# Reshaping a Minibinder Against Pontibacter Acylphosphatase

A phenylalanine sits in a surface loop of acylphosphatase from Pontibacter, offering an aromatic ring in a site that also includes a helix and several arginines. This protein is our target, and the binder is a helical miniprotein of 86 residues.

Target sequence: MENKDKKRVAMRIHGRVQGVFFRASTQGKALELGLYGFVQNEPDGTVYLEAEGKPEALKELEKWAHQGPDRARVEKVEVEEKEGLAGFERFEQRR

Starting binder sequence: MSQEEIIEEVISELEGAESLEEMFNILHEFYEKTFDEVEKAEGEEKERLFELLEIIYKAAHSKNKREAINELKRKFEEMEKKYEEQ

This is the structural model for those sequences.
């Protein structure tokens, strides 16, 4: 029953979001919400993440991502629901 | 660069910091350097480096450089004792 409610989303976060511990903060928040996935810095200056779990938790992560950690200045969060589950077993920080 | 070398160097640079912003930037720079070492490491060394990342991240929440330095020293010592007991 609950498995069919799980979703995977990708988010690309724009703004002053690198150099501010965004990846570490995202990992902490995702684990609080019971979400697994990964987060990484992109060469274009954005932060990219994928997370999977319950839709309610994913919406809370998205809400948080619009603020980010204290020193971040988030300008835009692009969200895309991905097809299928990747089966992440932890939430990783990636390069 | 070994974990002890990383901690000694970050503390040395923090001693010279003159503002909270400089302290934060130093800690973030060493976080990135440690992350590079995580990517190269395997096994227990990688686990230790992940703990070091967390130590540096937590120190960045300090209200001044003395608190950051003390936190780094205290947590690194705790980490070293943890691995000695194995």
């Amino acid at each position: 029953m609950e498995n069919k409610d799980k979703k995977r989303v990708a988010m690309r976060i724009h703004g002053r979001v690198q150099g501010v511990f965004f990846r570490a903060s995202t990992q902490g928040k995702a684990l609080e919400l019971g979400l697994y996935g990964f987060v990484q810095n992109e060469p274009d200056g954005t932060v990219y993440l994928e997370a999977e779990g319950k839709p309610e938790a994913l919406k809370e992560l998205e809400k948080w991502a619009h603020q980010g950690p204290d020193r971040a200045r988030v300008e835009k969060v692009e969200v895309e629901e991905k097809e299928g589950l990747a089966g992440f077993e932890r939430f990783e920080q990636r390069r | 660069m070994s974990q002890e070398e990383i901690i000694e160097e970050v503390i040395s640079e923090l001693e010279g910091a003159e503002s909270l912003e400089e302290m934060f930037n130093i800690l973030h720079e060493f976080y990135e350097k440690t992350f590079d070492e995580v990517e190269k490491a395997e096994g227990e060394e990688k686990e230790r480096l992940f703990e070091l990342l967390e130590i540096i991240y937590k120190a960045a929440h300090s209200k001044n450089k003395r608190e950051a330095i003390n936190e780094l020293k205290r947590k690194f010592e705790e980490m070293e004792k943890k691995y000695e007991e194995q």

The binder's second and third helices face that ring, the target's Phe21, and the second also reaches the target's tail, Gln93 to Arg95. All structures and shifts in binding here are computed, not measured. Each trial alters the current lead, meaning the best design so far.

## 1. Tyrosine 31 to isoleucine

The binder's Tyr31, on helix 2, rests against the target's Phe21 and Ala24 and hydrogen-bonds to its Gln93. Which way does affinity move with isoleucine here?

Sharply downward, by prediction, and the change is dropped. No reliable bound arrangement emerges. Isoleucine has neither ring nor hydroxyl, so it probably cannot reproduce tyrosine's mix of packing and polar contact.

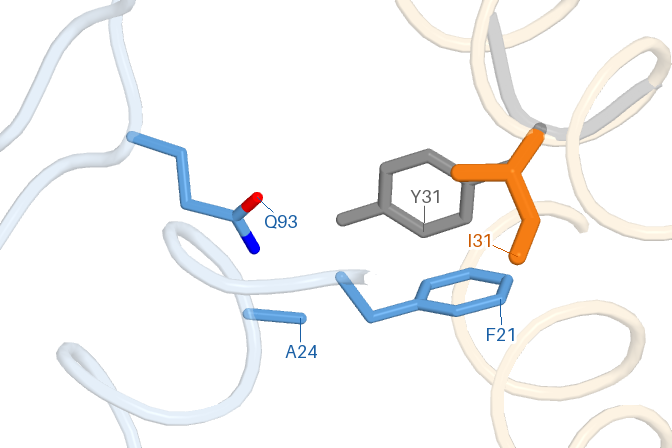
Tyrosine 31 to isoleucine, overlaid on the earlier pose, with the old side chain gray, the new one orange, and target Phe21, Ala24 and Gln93 blue. These views use one predicted model apiece and draw its polar contacts as dashes; the discussion ignores those that don't recur across predictions.

## 2. Lysine 73 to arginine

On helix 4, the binder's Lys73 makes no lasting contact with the target. Would arginine compromise the binder's hold?

Unlikely; the predicted hold stays about the same, and lysine remains. Arginine finds no steady partner either, as one might expect when a positive charge is preserved away from the interface.

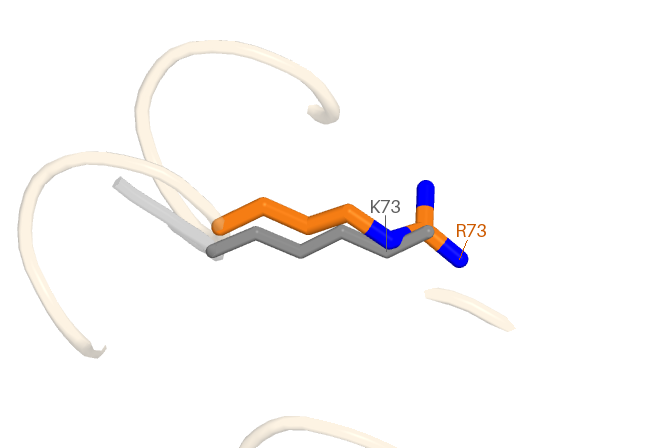
Lysine 73 to arginine, with no target residue near enough to draw.

## 3. Alanine 60 to tryptophan

The binder's Ala60, on helix 3, touches the target's Phe21. If you are considering ordering the tryptophan variant, should you expect better or worse binding?

Far worse, the prediction says, so the current lead stands. The binder no longer settles convincingly on the target. A space that suits a methyl group probably cannot hold two fused rings.

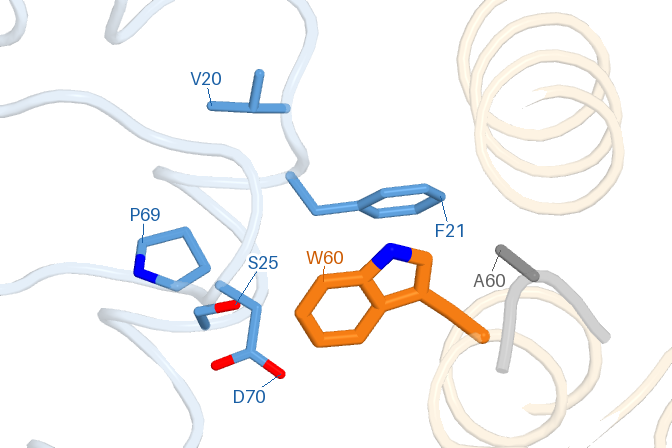
Alanine 60 to tryptophan, with target Val20, Phe21, Ser25, Pro69 and Asp70.

## 4. Phenylalanine 24 to valine

From helix 2, the binder's Phe24 nestles against the target's Val20, Phe21 and Arg71. Put plainly, does valine help or harm?

It harms predicted binding severely and is set aside. The placement of the binder becomes uncertain. Valine is still hydrophobic, but it is likely too short to cover the same surface as the ring.

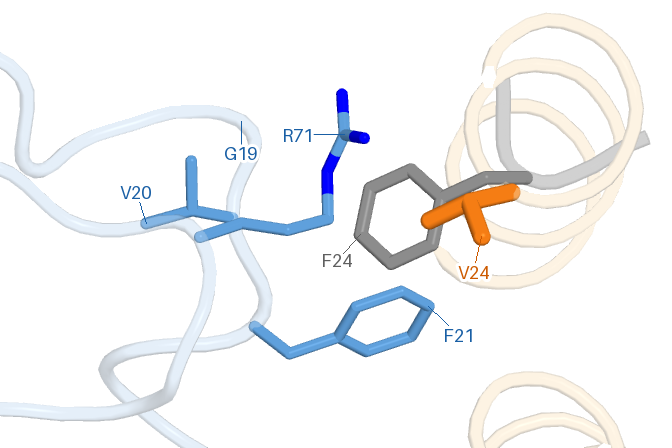
Phenylalanine 24 to valine, with target Gly19, Val20, Phe21 and Arg71.

## 5. Phenylalanine 35 to glutamine

The binder's Phe35, on helix 2, lies along the target's Gln93, Arg94 and Arg95. Where does affinity go with glutamine?

Nowhere much, as computed, so phenylalanine stays. Glutamine touches the target's Gln93 and hydrogen-bonds to it. Beside this polar tail, the new bond may make up for the lost packing.

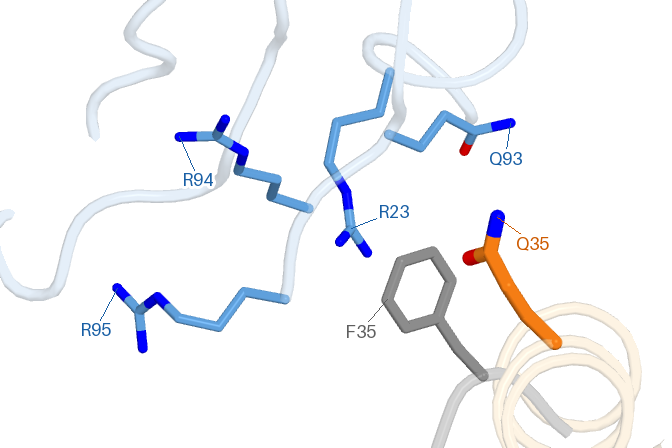
Phenylalanine 35 to glutamine, with target Arg23, Gln93, Arg94 and Arg95.

## 6. Alanine 60 to serine

The methyl group of the binder's Ala60 meets the target's Phe21. Would serine loosen the hold?

Unlikely; the hold is predicted to tighten, and Ser60 joins the current lead. Serine still touches the target's Phe21, while the binder's Phe35 gains contact with the target's Arg23. Unlike tryptophan, serine is small, and it may let the helices settle a little differently. No hydrogen bond from it to the target appears, so the contacts explain the gain only partly.

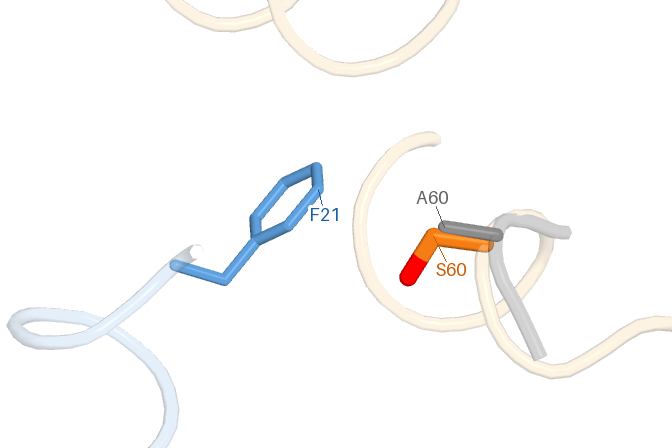
Alanine 60 to serine, beside target Phe21.

## 7. Aspartate 36 to tyrosine

The binder's Asp36, on helix 2, forms a salt bridge with the target's Arg95. Would ordering the tyrosine variant get you a stronger or weaker binder?

Weaker; predicted binding drops, and aspartate is kept. Tyrosine only grazes the arginine. A ring can stack against a positive side chain, but here it seems a poor substitute for an opposite charge.

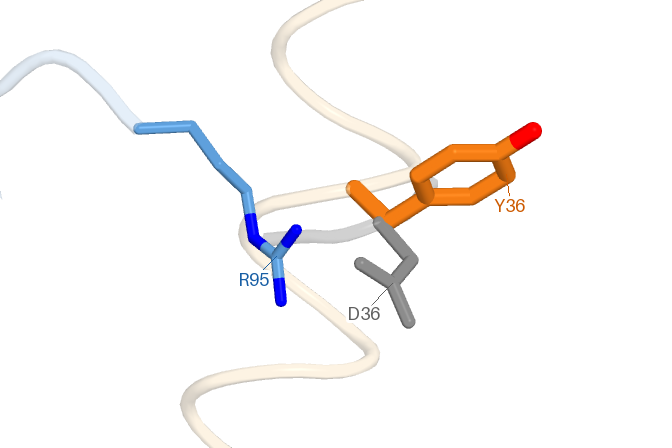
Aspartate 36 to tyrosine, beside target Arg95.

## 8. Tyrosine 31 to asparagine

The binder's Tyr31 links the target's Phe21 and Ala24 with its Gln93. Is asparagine a help or a harm?

A harm to modelled binding, so it is not adopted. Asparagine keeps contact with the target's Phe21 but loses Ala24 and the bond to Gln93, probably for lack of reach. The binder's Ile56 now meets that same phenylalanine, without making up the loss.

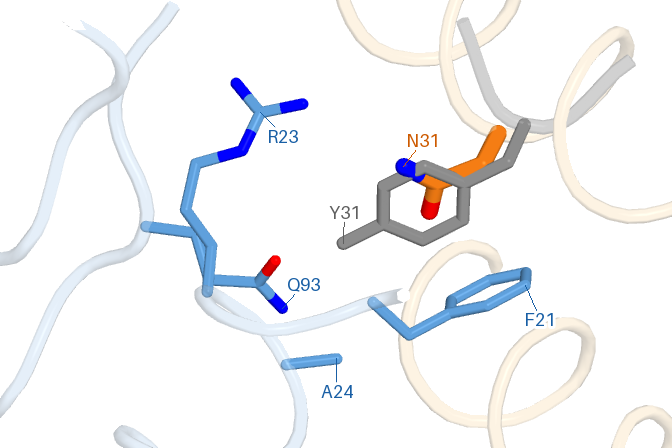
Tyrosine 31 to asparagine, with target Phe21, Arg23, Ala24 and Gln93.

## 9. Tyrosine 31 to methionine

In which direction does affinity move if methionine replaces the binder's Tyr31 against the target's Phe21, Ala24 and Gln93?

Steeply downward in the prediction, and tyrosine stays. As with isoleucine, there is no dependable picture of the complex. Together the two results suggest that hydrophobic bulk alone does not satisfy this position.

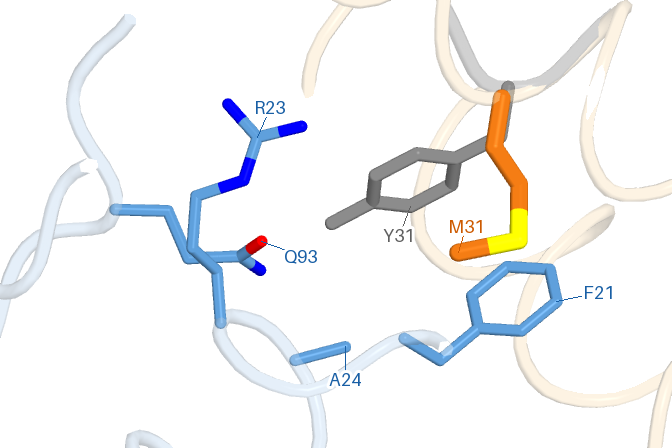
Tyrosine 31 to methionine, overlaid on the earlier pose, with target Phe21, Arg23, Ala24 and Gln93.

## 10. Tyrosine 31 to histidine

The binder's Tyr31 offers packing to the target's Phe21 and Ala24 and a hydrogen bond to its Gln93. Would histidine compromise the hold?

Yes, the computed hold weakens, leaving the current lead in place. Of those partners histidine retains only Phe21, and the binder's Phe35 loses the target's Arg23. Both polar replacements fare less badly than the hydrophobic ones, but tyrosine appears to be alone among them in combining reach, a flat face and a polar tip.

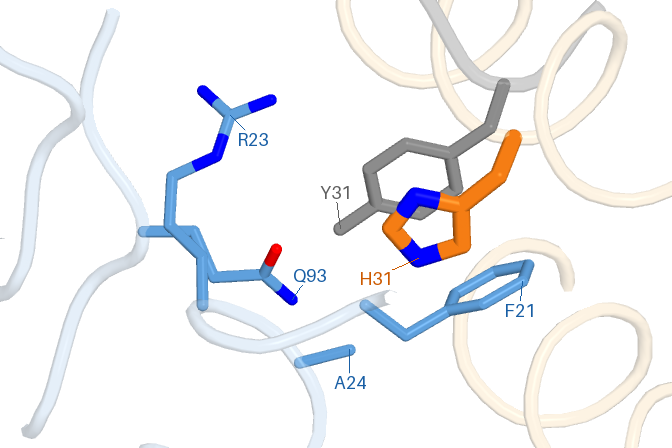
Tyrosine 31 to histidine, with target Phe21, Arg23, Ala24 and Gln93.

## 11. Leucine 27 to tryptophan

The binder's Leu27, on helix 2, just brushes the target's Phe21. Before placing an order, would you expect tryptophan to bind better or worse?

Much worse, according to the prediction, so leucine remains. No trustworthy docking emerges. A light contact need not mean spare room, and tryptophan may crowd either the target's ring or the binder's own helices.

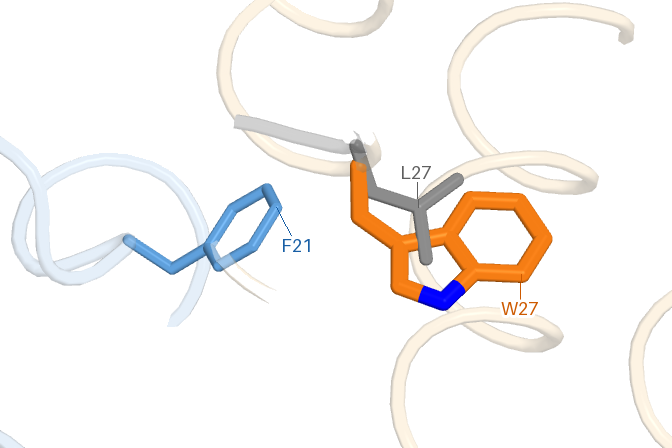
Leucine 27 to tryptophan, beside target Phe21.

## 12. Phenylalanine 50 to histidine

On helix 3, the binder's Phe50 makes glancing contact with the target's Gln93. Simply put, does histidine help or hurt?

It hurts predicted binding and is discarded. Histidine has no stable target contact, and the binder's Phe35 parts from the target's Arg23. The more hydrophobic phenylalanine may help position its neighbours, since its own faint contact hardly explains the result.

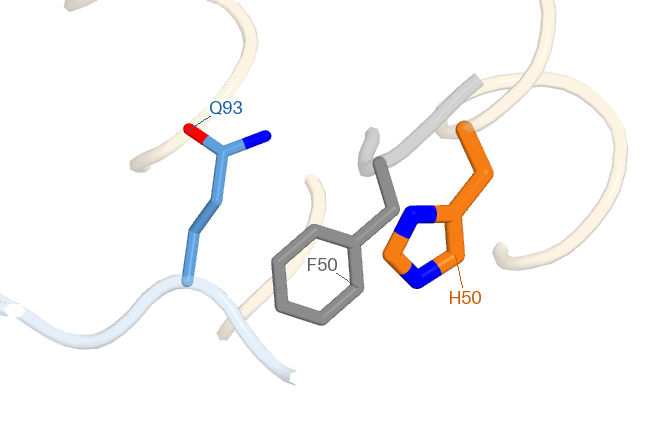
Phenylalanine 50 to histidine, beside target Gln93.

## 13. Histidine 28 to tyrosine

The binder's His28, on helix 2, sits against the target's loop at Gly19 and Phe21. Which way does tyrosine move affinity?

Strongly upward, as modelled, and Tyr28 joins Ser60 in the current lead. Tyrosine keeps both contacts and adds a hydrogen bond to the target's Arg23. Elsewhere, the binder's Glu47 gains a salt bridge with the target's Arg90. Glycine leaves room for a flat ring to approach the backbone, and the longer tyrosine probably uses that room while extending its hydroxyl to a new partner.

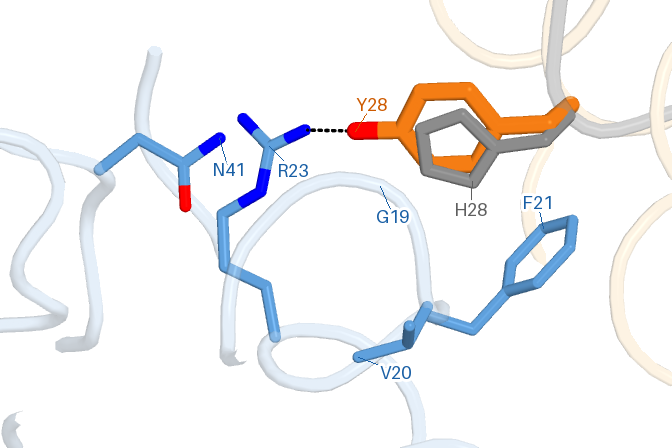
Histidine 28 to tyrosine, with target Gly19, Val20, Phe21, Arg23 and Asn41.

## 14. Tyrosine 28 to lysine

The binder's Tyr28 now covers the target's Gly19 and Phe21 and bonds to its Arg23. Is lysine likely to undermine the hold?

Yes, the predicted hold weakens greatly, and tyrosine is retained. Lysine keeps the loop contacts but not the hydrogen bond, and the binder's Phe24 loses the target's Val20. Bringing a positive charge near the target's Arg23 may add to the cost.

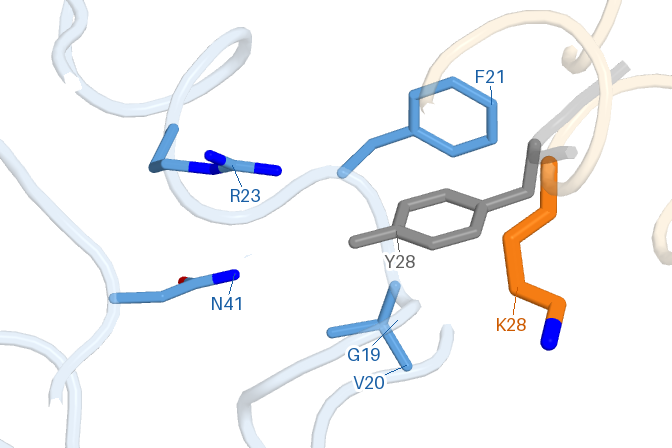
Tyrosine 28 to lysine, with target Gly19, Val20, Phe21, Arg23 and Asn41.

## 15. Tyrosine 28 to isoleucine

Suppose you order a binder with isoleucine where its Tyr28 meets the target's Gly19, Phe21 and Arg23. Does binding improve or drop?

It is predicted to drop, so the current lead stands. Isoleucine still touches the target's Gly19 and Phe21, but its side chain cannot hydrogen-bond. The bridge from the binder's Glu47 to the target's Arg90 also disappears, and both polar losses plausibly contribute.

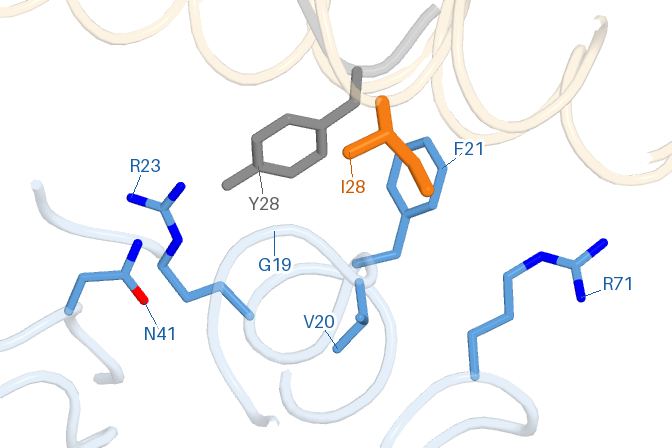
Tyrosine 28 to isoleucine, with target Gly19, Val20, Phe21, Arg23, Asn41 and Arg71.

## 16. Glutamate 32 to proline

Within helix 2, the binder's Glu32 forms salt bridges with the target's Arg23 and Arg95. Does proline help or harm?

It does great harm to computed binding and is rejected. The complex can no longer be modelled with confidence. Proline removes the charge and tends to disrupt helices, and this trial cannot separate the two effects.

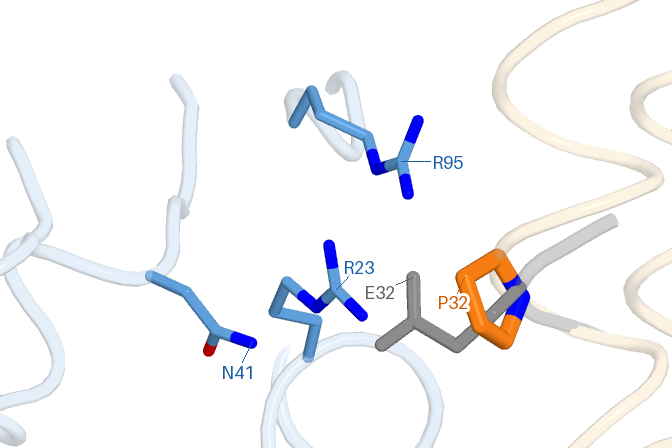
Glutamate 32 to proline, overlaid on the earlier pose, with target Arg23, Asn41 and Arg95.

## 17. Tyrosine 28 to leucine

Where does affinity head when leucine replaces the binder's Tyr28 beside the target's Gly19, Phe21 and Arg23?

Far downward, by prediction, and tyrosine stays. Again the loop contacts survive and the hydrogen bond goes. This shared pattern suggests that the ring and its hydroxyl matter beyond simply filling the space. The contacts leave unexplained why leucine fares worse than isoleucine.

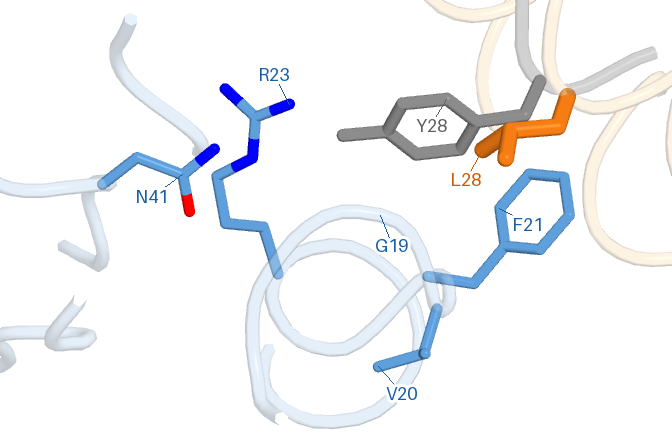
Tyrosine 28 to leucine, with target Gly19, Val20, Phe21, Arg23 and Asn41.

## 18. Glutamate 54 to arginine

The binder's Glu54, on helix 3, skims the target's Gln27. Would reversing its charge with arginine compromise the hold?

Unlikely; the modelled hold tightens, and Arg54 enters the current lead. Arginine itself only brushes the target's Gln27 and Gln93. However, the binder's Tyr31 gains a hydrogen bond to the backbone of the target's Ala24, and the binder's Phe50 and Ile56 settle against the target's Arg90 and Phe21, respectively. The benefit may therefore be indirect, through a closer fit nearby.

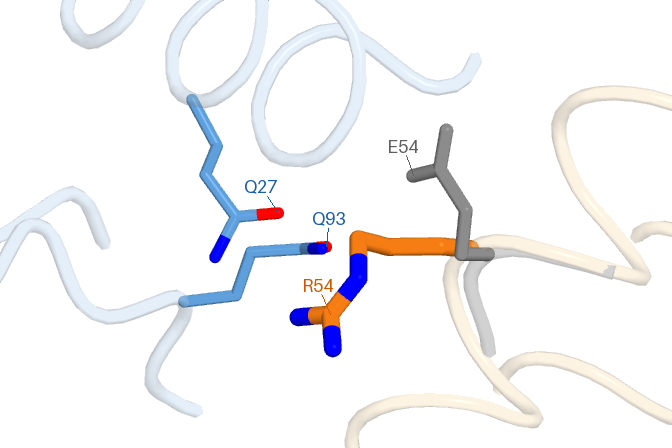
Glutamate 54 to arginine, with target Gln27 and Gln93.

## 19. Leucine 20 to aspartate

The binder's Leu20, on helix 2, lightly touches the target's Arg71. If you order the aspartate variant, is it a better or worse binder?

Neither; predicted binding is about the same, and leucine is kept. Aspartate forms no lasting target contact despite the nearby arginine. This position probably lies too near the rim to hold a salt bridge.

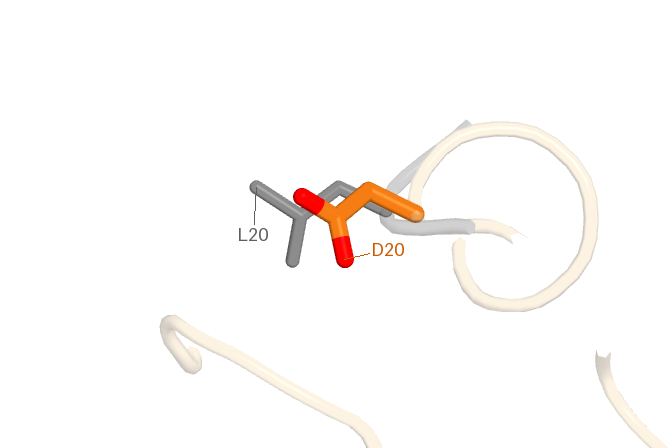
Leucine 20 to aspartate, with no target residue near enough to draw.

## The resulting design and what the target wants

The best design carries alanine 60 to serine, histidine 28 to tyrosine and glutamate 54 to arginine. It is predicted to bind far better than the starting design, and its interface is modelled with confidence.

Final binder sequence: MSQEEIIEEVISELEGAESLEEMFNILYEFYEKTFDEVEKAEGEEKERLFELLRIIYKASHSKNKREAINELKRKFEEMEKKYEEQ

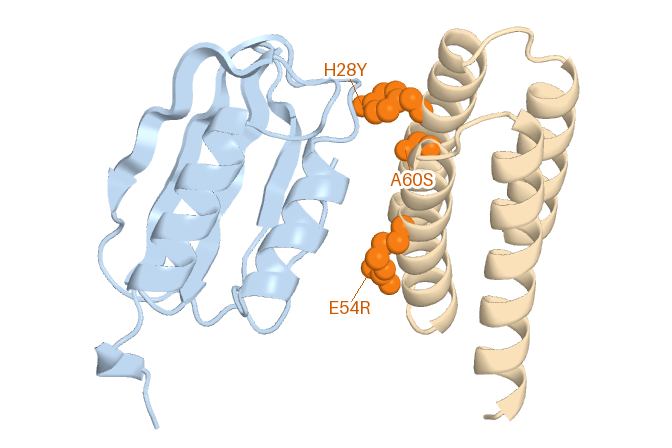
The whole final complex, with the target pale blue, the binder pale orange and the side chains that differ from the start as orange spheres.

The predictions favor a binder that surrounds the target's Phe21 with aromatic side chains. On the binder, that means phenylalanine at 24 and tyrosines at 28 and 31, which add hydrogen bonds to the target's Arg23, Ala24 and Gln93. The binder's Ile56 and Tyr57 complete the enclosure, though no trial varies them. Its position 60 suits a small residue, with serine the best of those tried.

Around this center, the predictions favor acidic side chains that reach the target's arginines. In the final model, binder Glu21 pairs with target Arg71, binder Glu32 with target Arg23, binder Asp36 and Glu39 with target Arg95, and binder Glu47 with target Arg90. Of these acids, only Glu32 and Asp36 are tested. Negative charge is not preferred everywhere on the binder, since aspartate adds nothing at 20 and arginine outperforms glutamate at 54. Near the target's tail, binder position 35 accepts phenylalanine or glutamine, while 50 prefers phenylalanine to histidine.

For the binder, the predictions argue against tryptophan at 27 or 60, proline at 32, and giving up the salt bridge at 36. Most consistently, they favor keeping the large rings at 24, 28 and 31 over any smaller or nonaromatic side chain tried there.